Biochemist: The target is an Alteromonas RelE/ParE family toxin from a type II toxin-antitoxin system: MRFILSIRPEAEEDIKDAYSYYQQCQTGLGNDFIASVESALINITENPEIYQKVYRDFRRVLIGHFPFGVFYKMFGNKVLVFAVMHTSRAPRTWQKRS

The starting binder is an antibody Fv, numbered sequentially along each chain: VH: EVQLVQSGAEVKKPGSSVKVSCKASGYIFFAGTISWVRQAPGQGLEWMGEIIHILSITYYAQKFQGRVTITADESTSTAYMELSSLRSEDTAVYYCARLIQPNGKRSEYWGQGTLVTVSS VL: NFMLTQPHSVSESPGKTVTISCTRSSGSIDGKHLQWYQQRPGSAPTTVIYRGSNRPSGVPDRFSGSIDSSSNSASLTISGLKTEDEADYYCQSLSDNTNVLVFGGGTKLTVL

Structure prediction before any mutation:
């Protein structure tokens, strides 16, 4: 089944902030982060229903090699990514986004 | 299935500009990176630059800095490369590509190439 | 920035082993961002090695990559050469400080 994925502006900003942080740590590390984000987004698009609900209808997939999760929800054949946050963040920080 | 479809061949005069398009058929991912690589006849591969379009970040090879502009239009899933002040040395096949990810989990994709010929 | 230097051509017989070198002119070679590409005539390039030594799915295990820090170089080794391996081969690396990619000059492999 094909799903249409969209990313909310707040989640895009999350990704940009993390990319900038990792690039400041080491040139190329931000690129590694972006590749892992893309892999997570592809996994969601292929099988969005297999990942655990973590709050109401919100689901999370972990980003490989980085302590971040991609938070999304489904609407029929659509997937909406609303946060990309460090796994140590308090749940309320992404739960506020609807 | 993801495909990268480029605009057709162009013949340009020295001093003009060319803008090559690269439409991602089936392309739905916003984190993707589109790279531009050219190859002059009988010559090697030359990386020109790339765009990480979700971040609105571009990187350019120093050789092309100031002459190349790489952009993307999310609404049409199309990336563009514009090369200005063309010279005969710019005659080449220009490729757009999604290069292999560092984690190896996504296949690479290359456009079919666009021949740009610069002659008087 | 830096250059990646490859031999212009190499040749070897079917069934034998060939090694193609890729030497970085300045700064330390970084296998984490080093790729090898194969390009057959009339075709776009394809990746045969990424991150210095990993093979993408579908690339035979007779292709291998390695890094030698002491010579500041990478190597692509192809064992059990087949006529279908005849192609141009390019290394590519990431710049240390600008996130710019650099290709090597390319090596023409002839299988005689």
């Amino acid at each position: 089944m094909r799903f249409i994925l969209s990313i909310r502006p707040e989640a895009e900003e999350d990704i940009k902030d993390a990319y900038s942080y990792y690039q400041q740590c080491q040139t190329g590390l931000g690129n590694d982060f972006i590749a892992s984000v893309e892999s997570a987004l592809i996994n969601i698009t292929e099988n969005p229903e297999i990942y655990q609900k973590v709050y109401r209808d919100f689901r999370r997939v972990l980003i490989g090699h980085f302590p971040f999760g991609v938070f999304y929800k489904m609407f029929g054949n659509k997937v909406l990514v609303f946060a990309v946050m460090h796994t140590s963040r308090a749940p309320r920080t992404w739960q506020k986004r609807s | 299935e993801v495909q990268l479809v480029q605009s057709g061949a162009e013949v340009k005069k020295p001093g003009s500009s060319v803008k090559v398009s690269c439409k991602a058929s089936g392309y739905i991912f916003f984190a993707g990176t589109i790279s531009w690589v050219r190859q002059a006849p009988g010559q090697g591969l030359e990386w020109m630059g790339e765009i990480i379009h979700i971040l609105s970040i571009t990187y350019y090879a120093q050789k092309f800095q100031g002459r190349v502009t790489i952009t993307a239009d999310e609404s049409t899933s199309t990336a563009y490369m514009e090369l200005s002040s063309l010279r005969s040395e710019d005659t080449a096949v220009y490729y757009c590509a999604r290069l292999i990810q560092p984690n190896g989990k996504r296949s690479e994709y290359w456009g079919q190439g666009t021949l740009v010929t610069v002659s008087s | 920035n830096f250059m990646l230097t490859q031999p212009h051509s190499v040749s070897e017989s079917p069934g034998k082993t060939v090694t193609i070198s890729c030497t970085r002119s300045s700064g330390s070679i970084d296998g984490k961002h080093l790729q090898w590409y194969q390009q057959r005539p009339g075709s776009a390039p394809t990746t045969v090695i990424y991150r210095g030594s990993n093979r993408p799915s579908g690339v035979p295990d007779r292709f291998s990559g390695s890094i030698d820090s002491s010579s500041n170089s990478a190597s692509l080794t192809i064992s059990g050469l087949k006529t279908e391996d005849e192609a141009d081969y390019y290394c590519q690396s990431l710049s240390d400080n600008t996130n710019v990619l650099v290709f090597g000059g390319g090596t023409k492999l002839t299988v005689l």

Where do they meet?

Structural biologist: Mostly on the target's helices. CDR-H2 covers target Ile15, Lys16, Tyr19 and Ile34, CDR-H1 and CDR-H3 converge near target Glu38, and the light chain reaches the loop at target Thr27. All structures and outcomes here are computed predictions, untested by experiment.

Biochemist: Estimate whether heavy Phe29Leu improves, impairs or maintains binding.

Structural biologist: It likely maintains it. This CDR-H1 phenylalanine only grazes target Glu38, and leucine makes no lasting contact, so the ring seems dispensable. The start remains the incumbent, our best design so far.

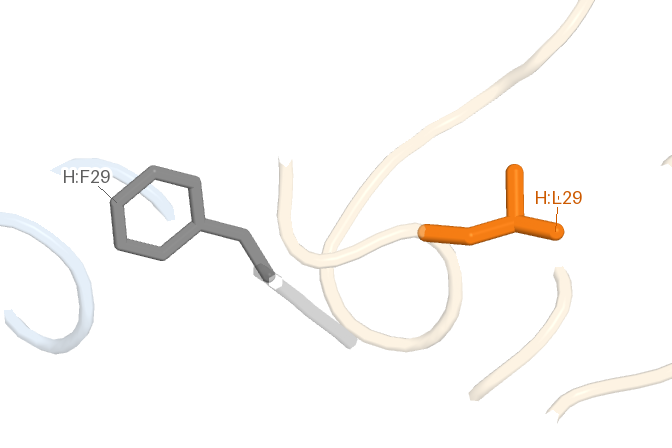
Heavy Phe29Leu is overlaid with the old side chain gray and the new orange; target residues, blue in close-ups, are too distant to appear. Here and below, any dashes link polar atoms that lie close in one sampled model; only those that persist from model to model count as bonds in the text.

Biochemist: Does heavy Leu55Ile make the binder stick better?

Structural biologist: Yes, predicted binding improves greatly, and this becomes the incumbent. Both isomers nestle against target Ile15, Lys16, Tyr19 and Ile34, while nearby heavy Ile52 now reaches target Ile34. Branching closer to the backbone may seat CDR-H2 better on this largely hydrophobic patch, though the contacts hardly explain so large a gain.

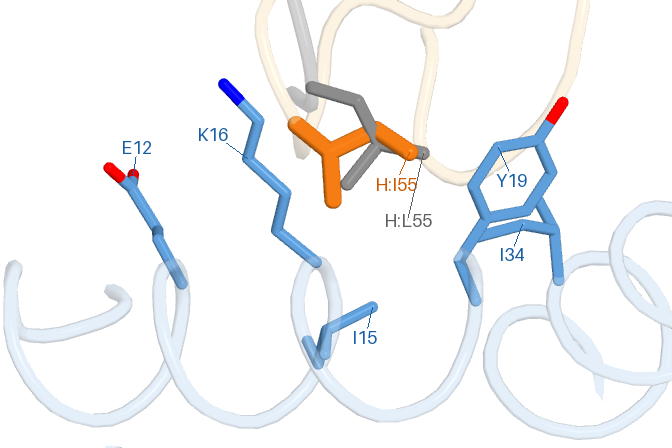
Heavy Leu55Ile is shown with target Glu12, Ile15, Lys16, Tyr19 and Ile34.

Biochemist: Tell me whether heavy Pro102Tyr affects binding.

Structural biologist: It seems to: modelled binding improves, and the mutation is kept. Proline in CDR-H3 merely brushes target Ala35. Tyrosine lies against target Ile42, Asn43 and Glu46 and hydrogen-bonds to Asn43 and Glu46. A ring with a polar tip plausibly suits this mixed helical surface.

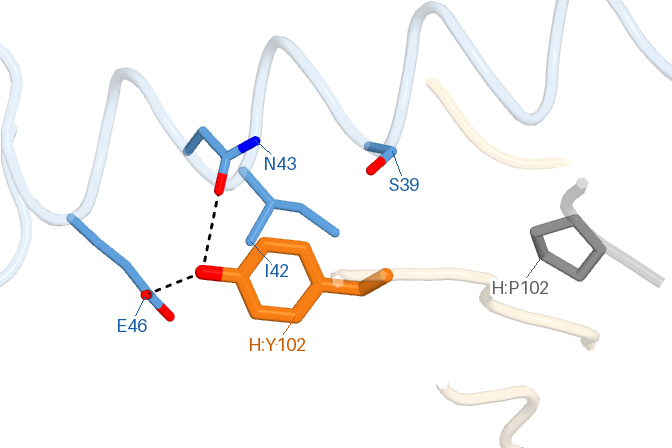
Heavy Pro102Tyr is overlaid beside target Ser39, Ile42, Asn43 and Glu46.

Biochemist: Would heavy Ala31Val improve, impair or maintain binding?

Structural biologist: Likely maintain it, so the incumbent stands. Valine keeps alanine's contact with target Glu38 and adds Leu41, but heavy Ile54 loses target Ile7 and Ile15. The gain in CDR-H1 may be offset in CDR-H2.

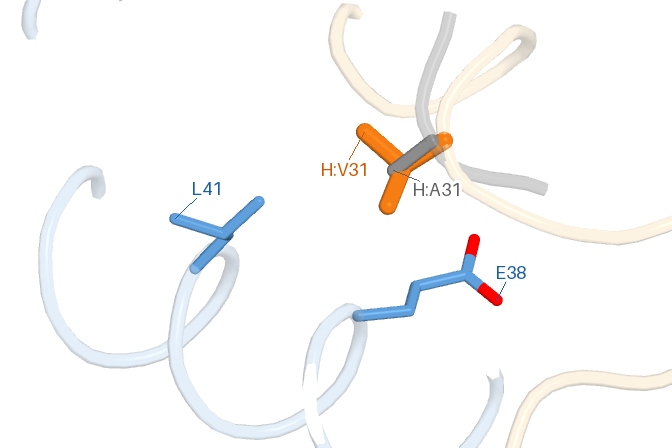
Heavy Ala31Val is shown with target Glu38 and Leu41.

Biochemist: Does heavy Leu99Thr give a tighter hold?

Structural biologist: No, predicted binding stays roughly where it was, and leucine stays too. Either residue at this CDR-H3 position only skims target Glu38, which may be why a smaller, more polar side chain matters little.

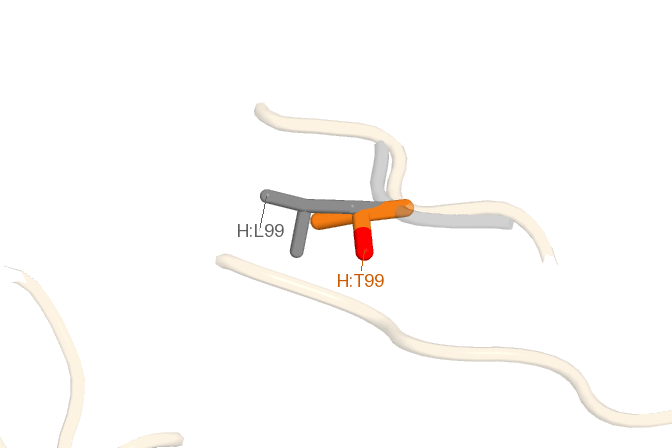
Heavy Leu99Thr is shown with no target residue near enough to draw.

Biochemist: Tell me whether heavy Ile55Met has an effect.

Structural biologist: It seems to: computed binding weakens sharply, so isoleucine is retained. Methionine still touches target Lys16 and Tyr19 but gives up Ile15 and Ile34, and the binder shifts position. Hydrophobicity alone appears insufficient; a flexible, unbranched chain may fill this patch poorly.

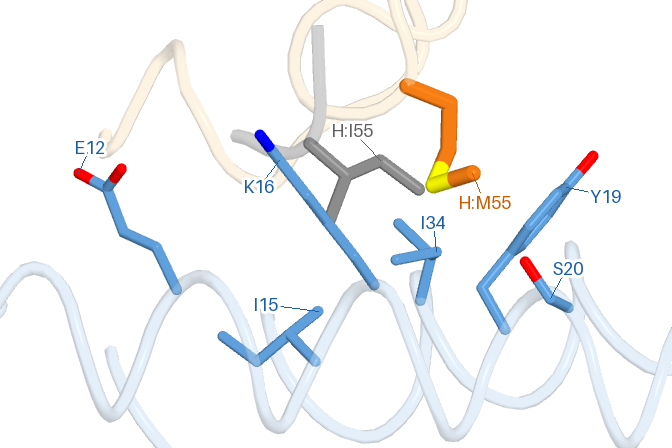
Heavy Ile55Met is shown with target Ile15, Lys16, Tyr19, Ile34 and their neighbours.

Biochemist: What is your estimate for heavy Ala31Val + heavy His53Leu?

Structural biologist: It likely improves binding, and both mutations carry forward. Valine adds target Ile42 to alanine's Glu38 contact. The heavy Gly32 backbone gains a hydrogen bond to that glutamate, while heavy Arg98 loses its salt bridge to it. Since valine alone is neutral, heavy Leu53 seems to matter, by itself or in partnership. Neither it nor the histidine steadily touches the target, so its effect may be indirect.

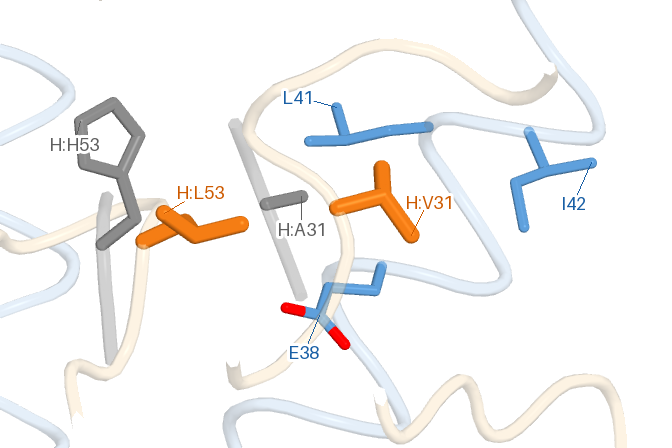
Heavy Ala31Val + heavy His53Leu is shown with target Glu38, Leu41 and Ile42.

Biochemist: Does the binder stick better with heavy Gln101Leu?

Structural biologist: No, binding is expected to stay about level, and the incumbent holds. Both side chains rest on target Ala35, suggesting that this CDR-H3 contact does not need the amide.

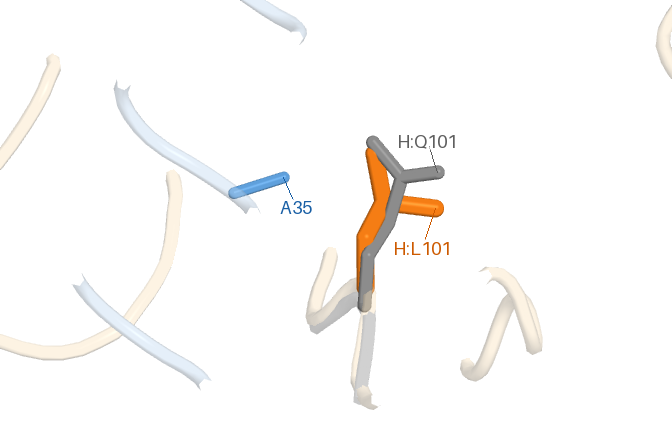
Heavy Gln101Leu is shown with target Ala35.

Biochemist: Tell me whether heavy Ile54Trp + heavy Tyr59Trp changes binding.

Structural biologist: Apparently so: predicted binding is far weaker, and neither is kept. Heavy Trp54 retains target Ile7 and Ile34 but trades Ile15 for Val37, Glu38 and Leu41. Heavy Trp59 leans on target Lys16 and Tyr19, without tyrosine's hydrogen bond to the latter. The binder moves, and heavy Ile55 loses target Tyr19. Extra bulk may unseat CDR-H2, though neither mutation can be blamed alone.

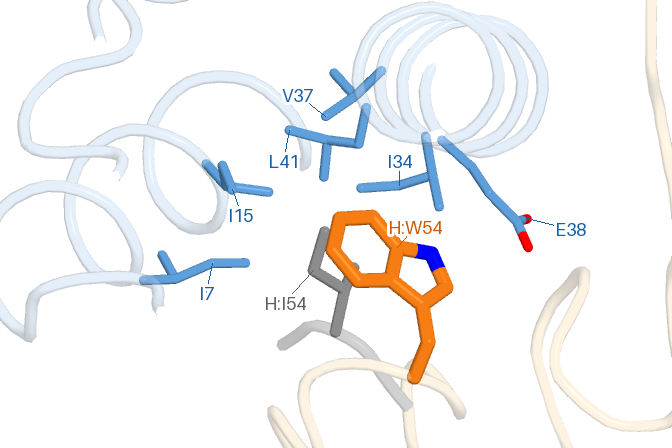
Heavy Ile54Trp is shown with target Ile7, Ile15, Ile34, Val37, Glu38 and Leu41.

Biochemist: Estimate whether heavy Gly32Arg + light Asn99Gln helps, harms or maintains binding.

Structural biologist: It likely harms it severely, so the pair is dropped. Arginine touches target Ile42, but glycine's backbone hydrogen bond to target Glu38 goes, with heavy Thr33 bonding there instead. In CDR-L3, the longer amide swaps a hydrogen bond to target Asn31 for one to Gln23. CDR-H3 also loses contacts with target Ala35 and Ile42. Arginine may crowd that loop, but the mutations' effects cannot be separated.

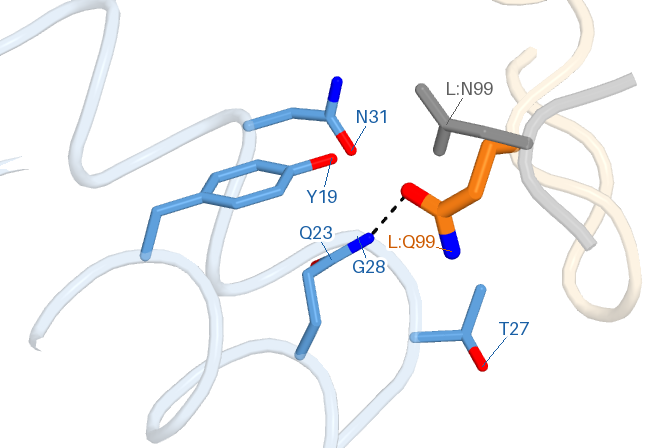
Light Asn99Gln is shown with target Tyr19, Gln23, Thr27, Gly28 and Asn31.

Biochemist: Does heavy Ile54Leu strengthen the grip?

Structural biologist: No, modelled binding hardly moves, and isoleucine remains. Leucine keeps target Ile15 while exchanging Ile7 and Ile34 for Val37 and Leu41, apparently an even trade of hydrophobic partners.

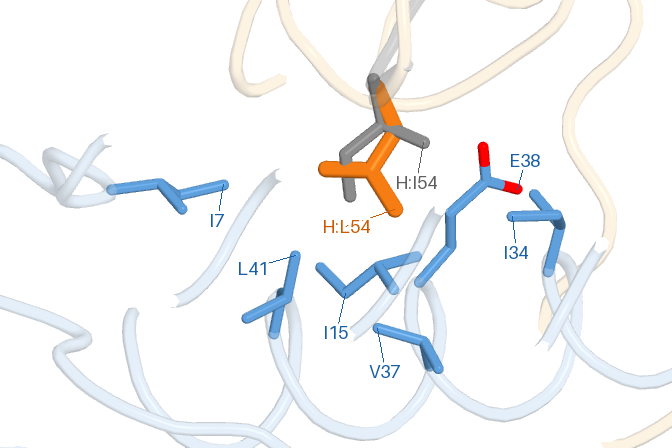
Heavy Ile54Leu is shown with target Ile7, Ile15, Ile34, Val37, Glu38 and Leu41.

Biochemist: Tell me whether heavy Phe30Thr + heavy Tyr102Phe affects binding.

Structural biologist: It doesn't appear to in the predictions, so the incumbent stays. Threonine only grazes target Leu5 and Ile7, the strand residues that heavy Phe30 covers, though heavy Ile28 picks up that leucine. Heavy Phe102 keeps tyrosine's contacts with target Ser39, Ile42 and Asn43, minus the hydrogen bond to Asn43. The ring may matter more than the hydroxyl.

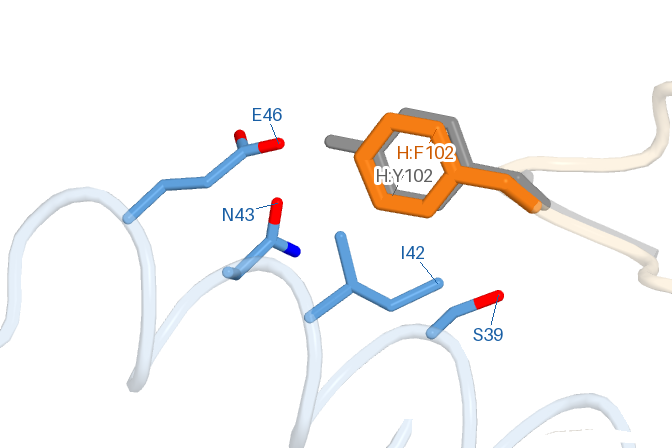
Heavy Tyr102Phe is shown with target Ser39, Ile42, Asn43 and Glu46.

Biochemist: Should heavy Tyr59Trp + heavy Tyr102Ile improve, impair or maintain binding?

Structural biologist: It likely impairs it, and the mutant is set aside. Tryptophan preserves the hydrogen bond to target Tyr19. Isoleucine keeps target Ser39 and Ile42 and adds Glu38, but loses Asn43 entirely. Losing the ring could be the cost, although heavy Trp59 appears only in mutants that fare worse and may contribute.

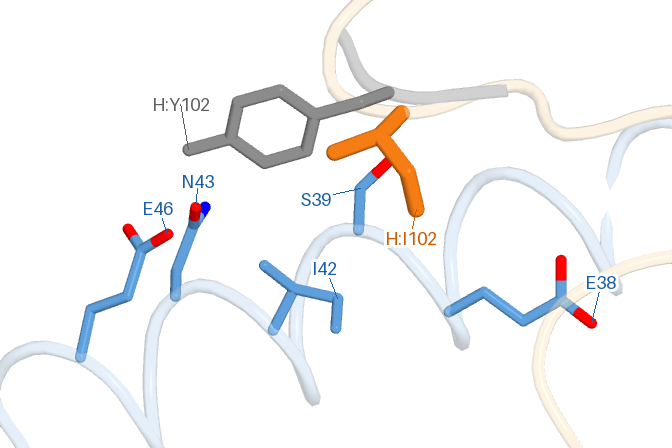
Heavy Tyr102Ile is shown with target Glu38, Ser39, Ile42, Asn43 and Glu46.

Biochemist: Does light Asn97Thr make it stick better?

Structural biologist: No, computed binding is much the same, leaving the incumbent in place. Asparagine brushes target Thr27 and threonine has no persistent partner, so this CDR-L3 position looks peripheral.

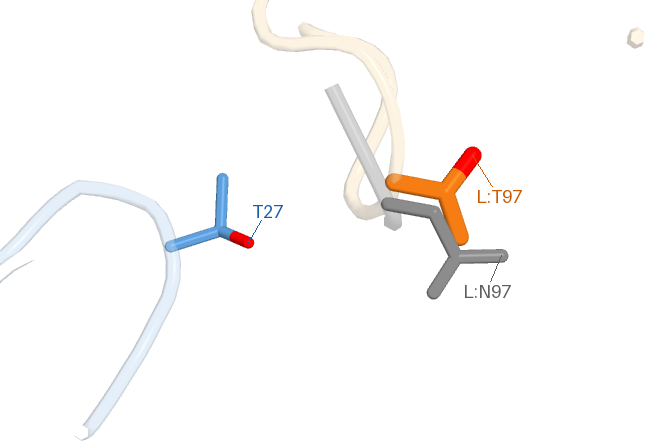
Light Asn97Thr is shown with target Thr27.

Biochemist: Tell me whether heavy Ile55Glu alters binding.

Structural biologist: It seems to: predicted binding is much weaker, and the mutation is rejected. The mutant cannot be placed reliably on the target, so its contacts are unknown. Burying a charge where isoleucine meets target Ile15 and Ile34 is probably costly, even with target Lys16 nearby.

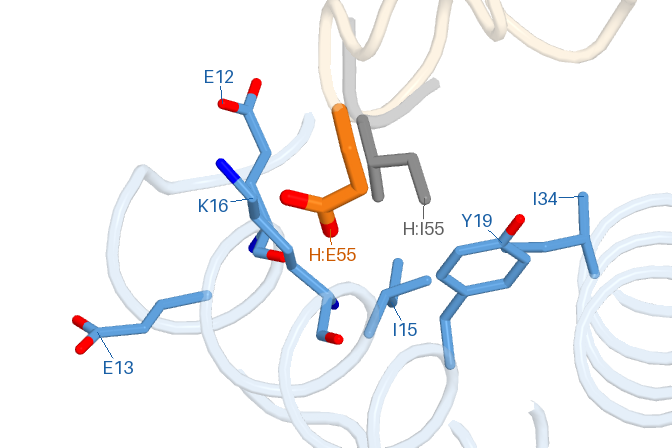
Heavy Ile55Glu is laid onto the incumbent's pose beside target Glu12, Glu13, Ile15, Lys16, Tyr19 and Ile34.

Biochemist: Which design ranks highest overall?

Structural biologist: The one with heavy Ala31Val + His53Leu + Leu55Ile + Pro102Tyr, which has a confidently modelled interface and is predicted to bind far better than the start: VH: EVQLVQSGAEVKKPGSSVKVSCKASGYIFFVGTISWVRQAPGQGLEWMGEIILIISITYYAQKFQGRVTITADESTSTAYMELSSLRSEDTAVYYCARLIQYNGKRSEYWGQGTLVTVSS VL: NFMLTQPHSVSESPGKTVTISCTRSSGSIDGKHLQWYQQRPGSAPTTVIYRGSNRPSGVPDRFSGSIDSSSNSASLTISGLKTEDEADYYCQSLSDNTNVLVFGGGTKLTVL

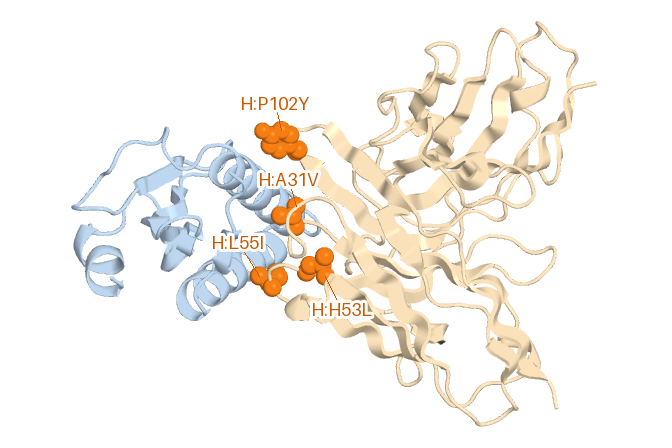
The whole complex shows the target pale blue, the binder pale orange and the side chains that differ from the start as orange spheres.

Biochemist: So what does this target want from a binder?

Structural biologist: The predictions favor isoleucine at heavy 55, against target Ile15, Lys16, Tyr19 and Ile34, with isoleucine or leucine beside it at heavy 54. They favor an aromatic ring at heavy 102, over target Ile42 and Asn43, and heavy Val31 paired with heavy Leu53. The preferred design also has hydrogen bonds from heavy Gly32, heavy Tyr59 and light Asn99 to target Glu38, Tyr19 and Asn31, respectively.

They argue against methionine or glutamate at heavy 55, against heavy Trp59 combined with heavy Trp54 or Ile102, and against heavy Arg32 with light Gln99. Compact, branched side chains seem to suit the hydrophobic patch best, with a flat ring farther along the helix.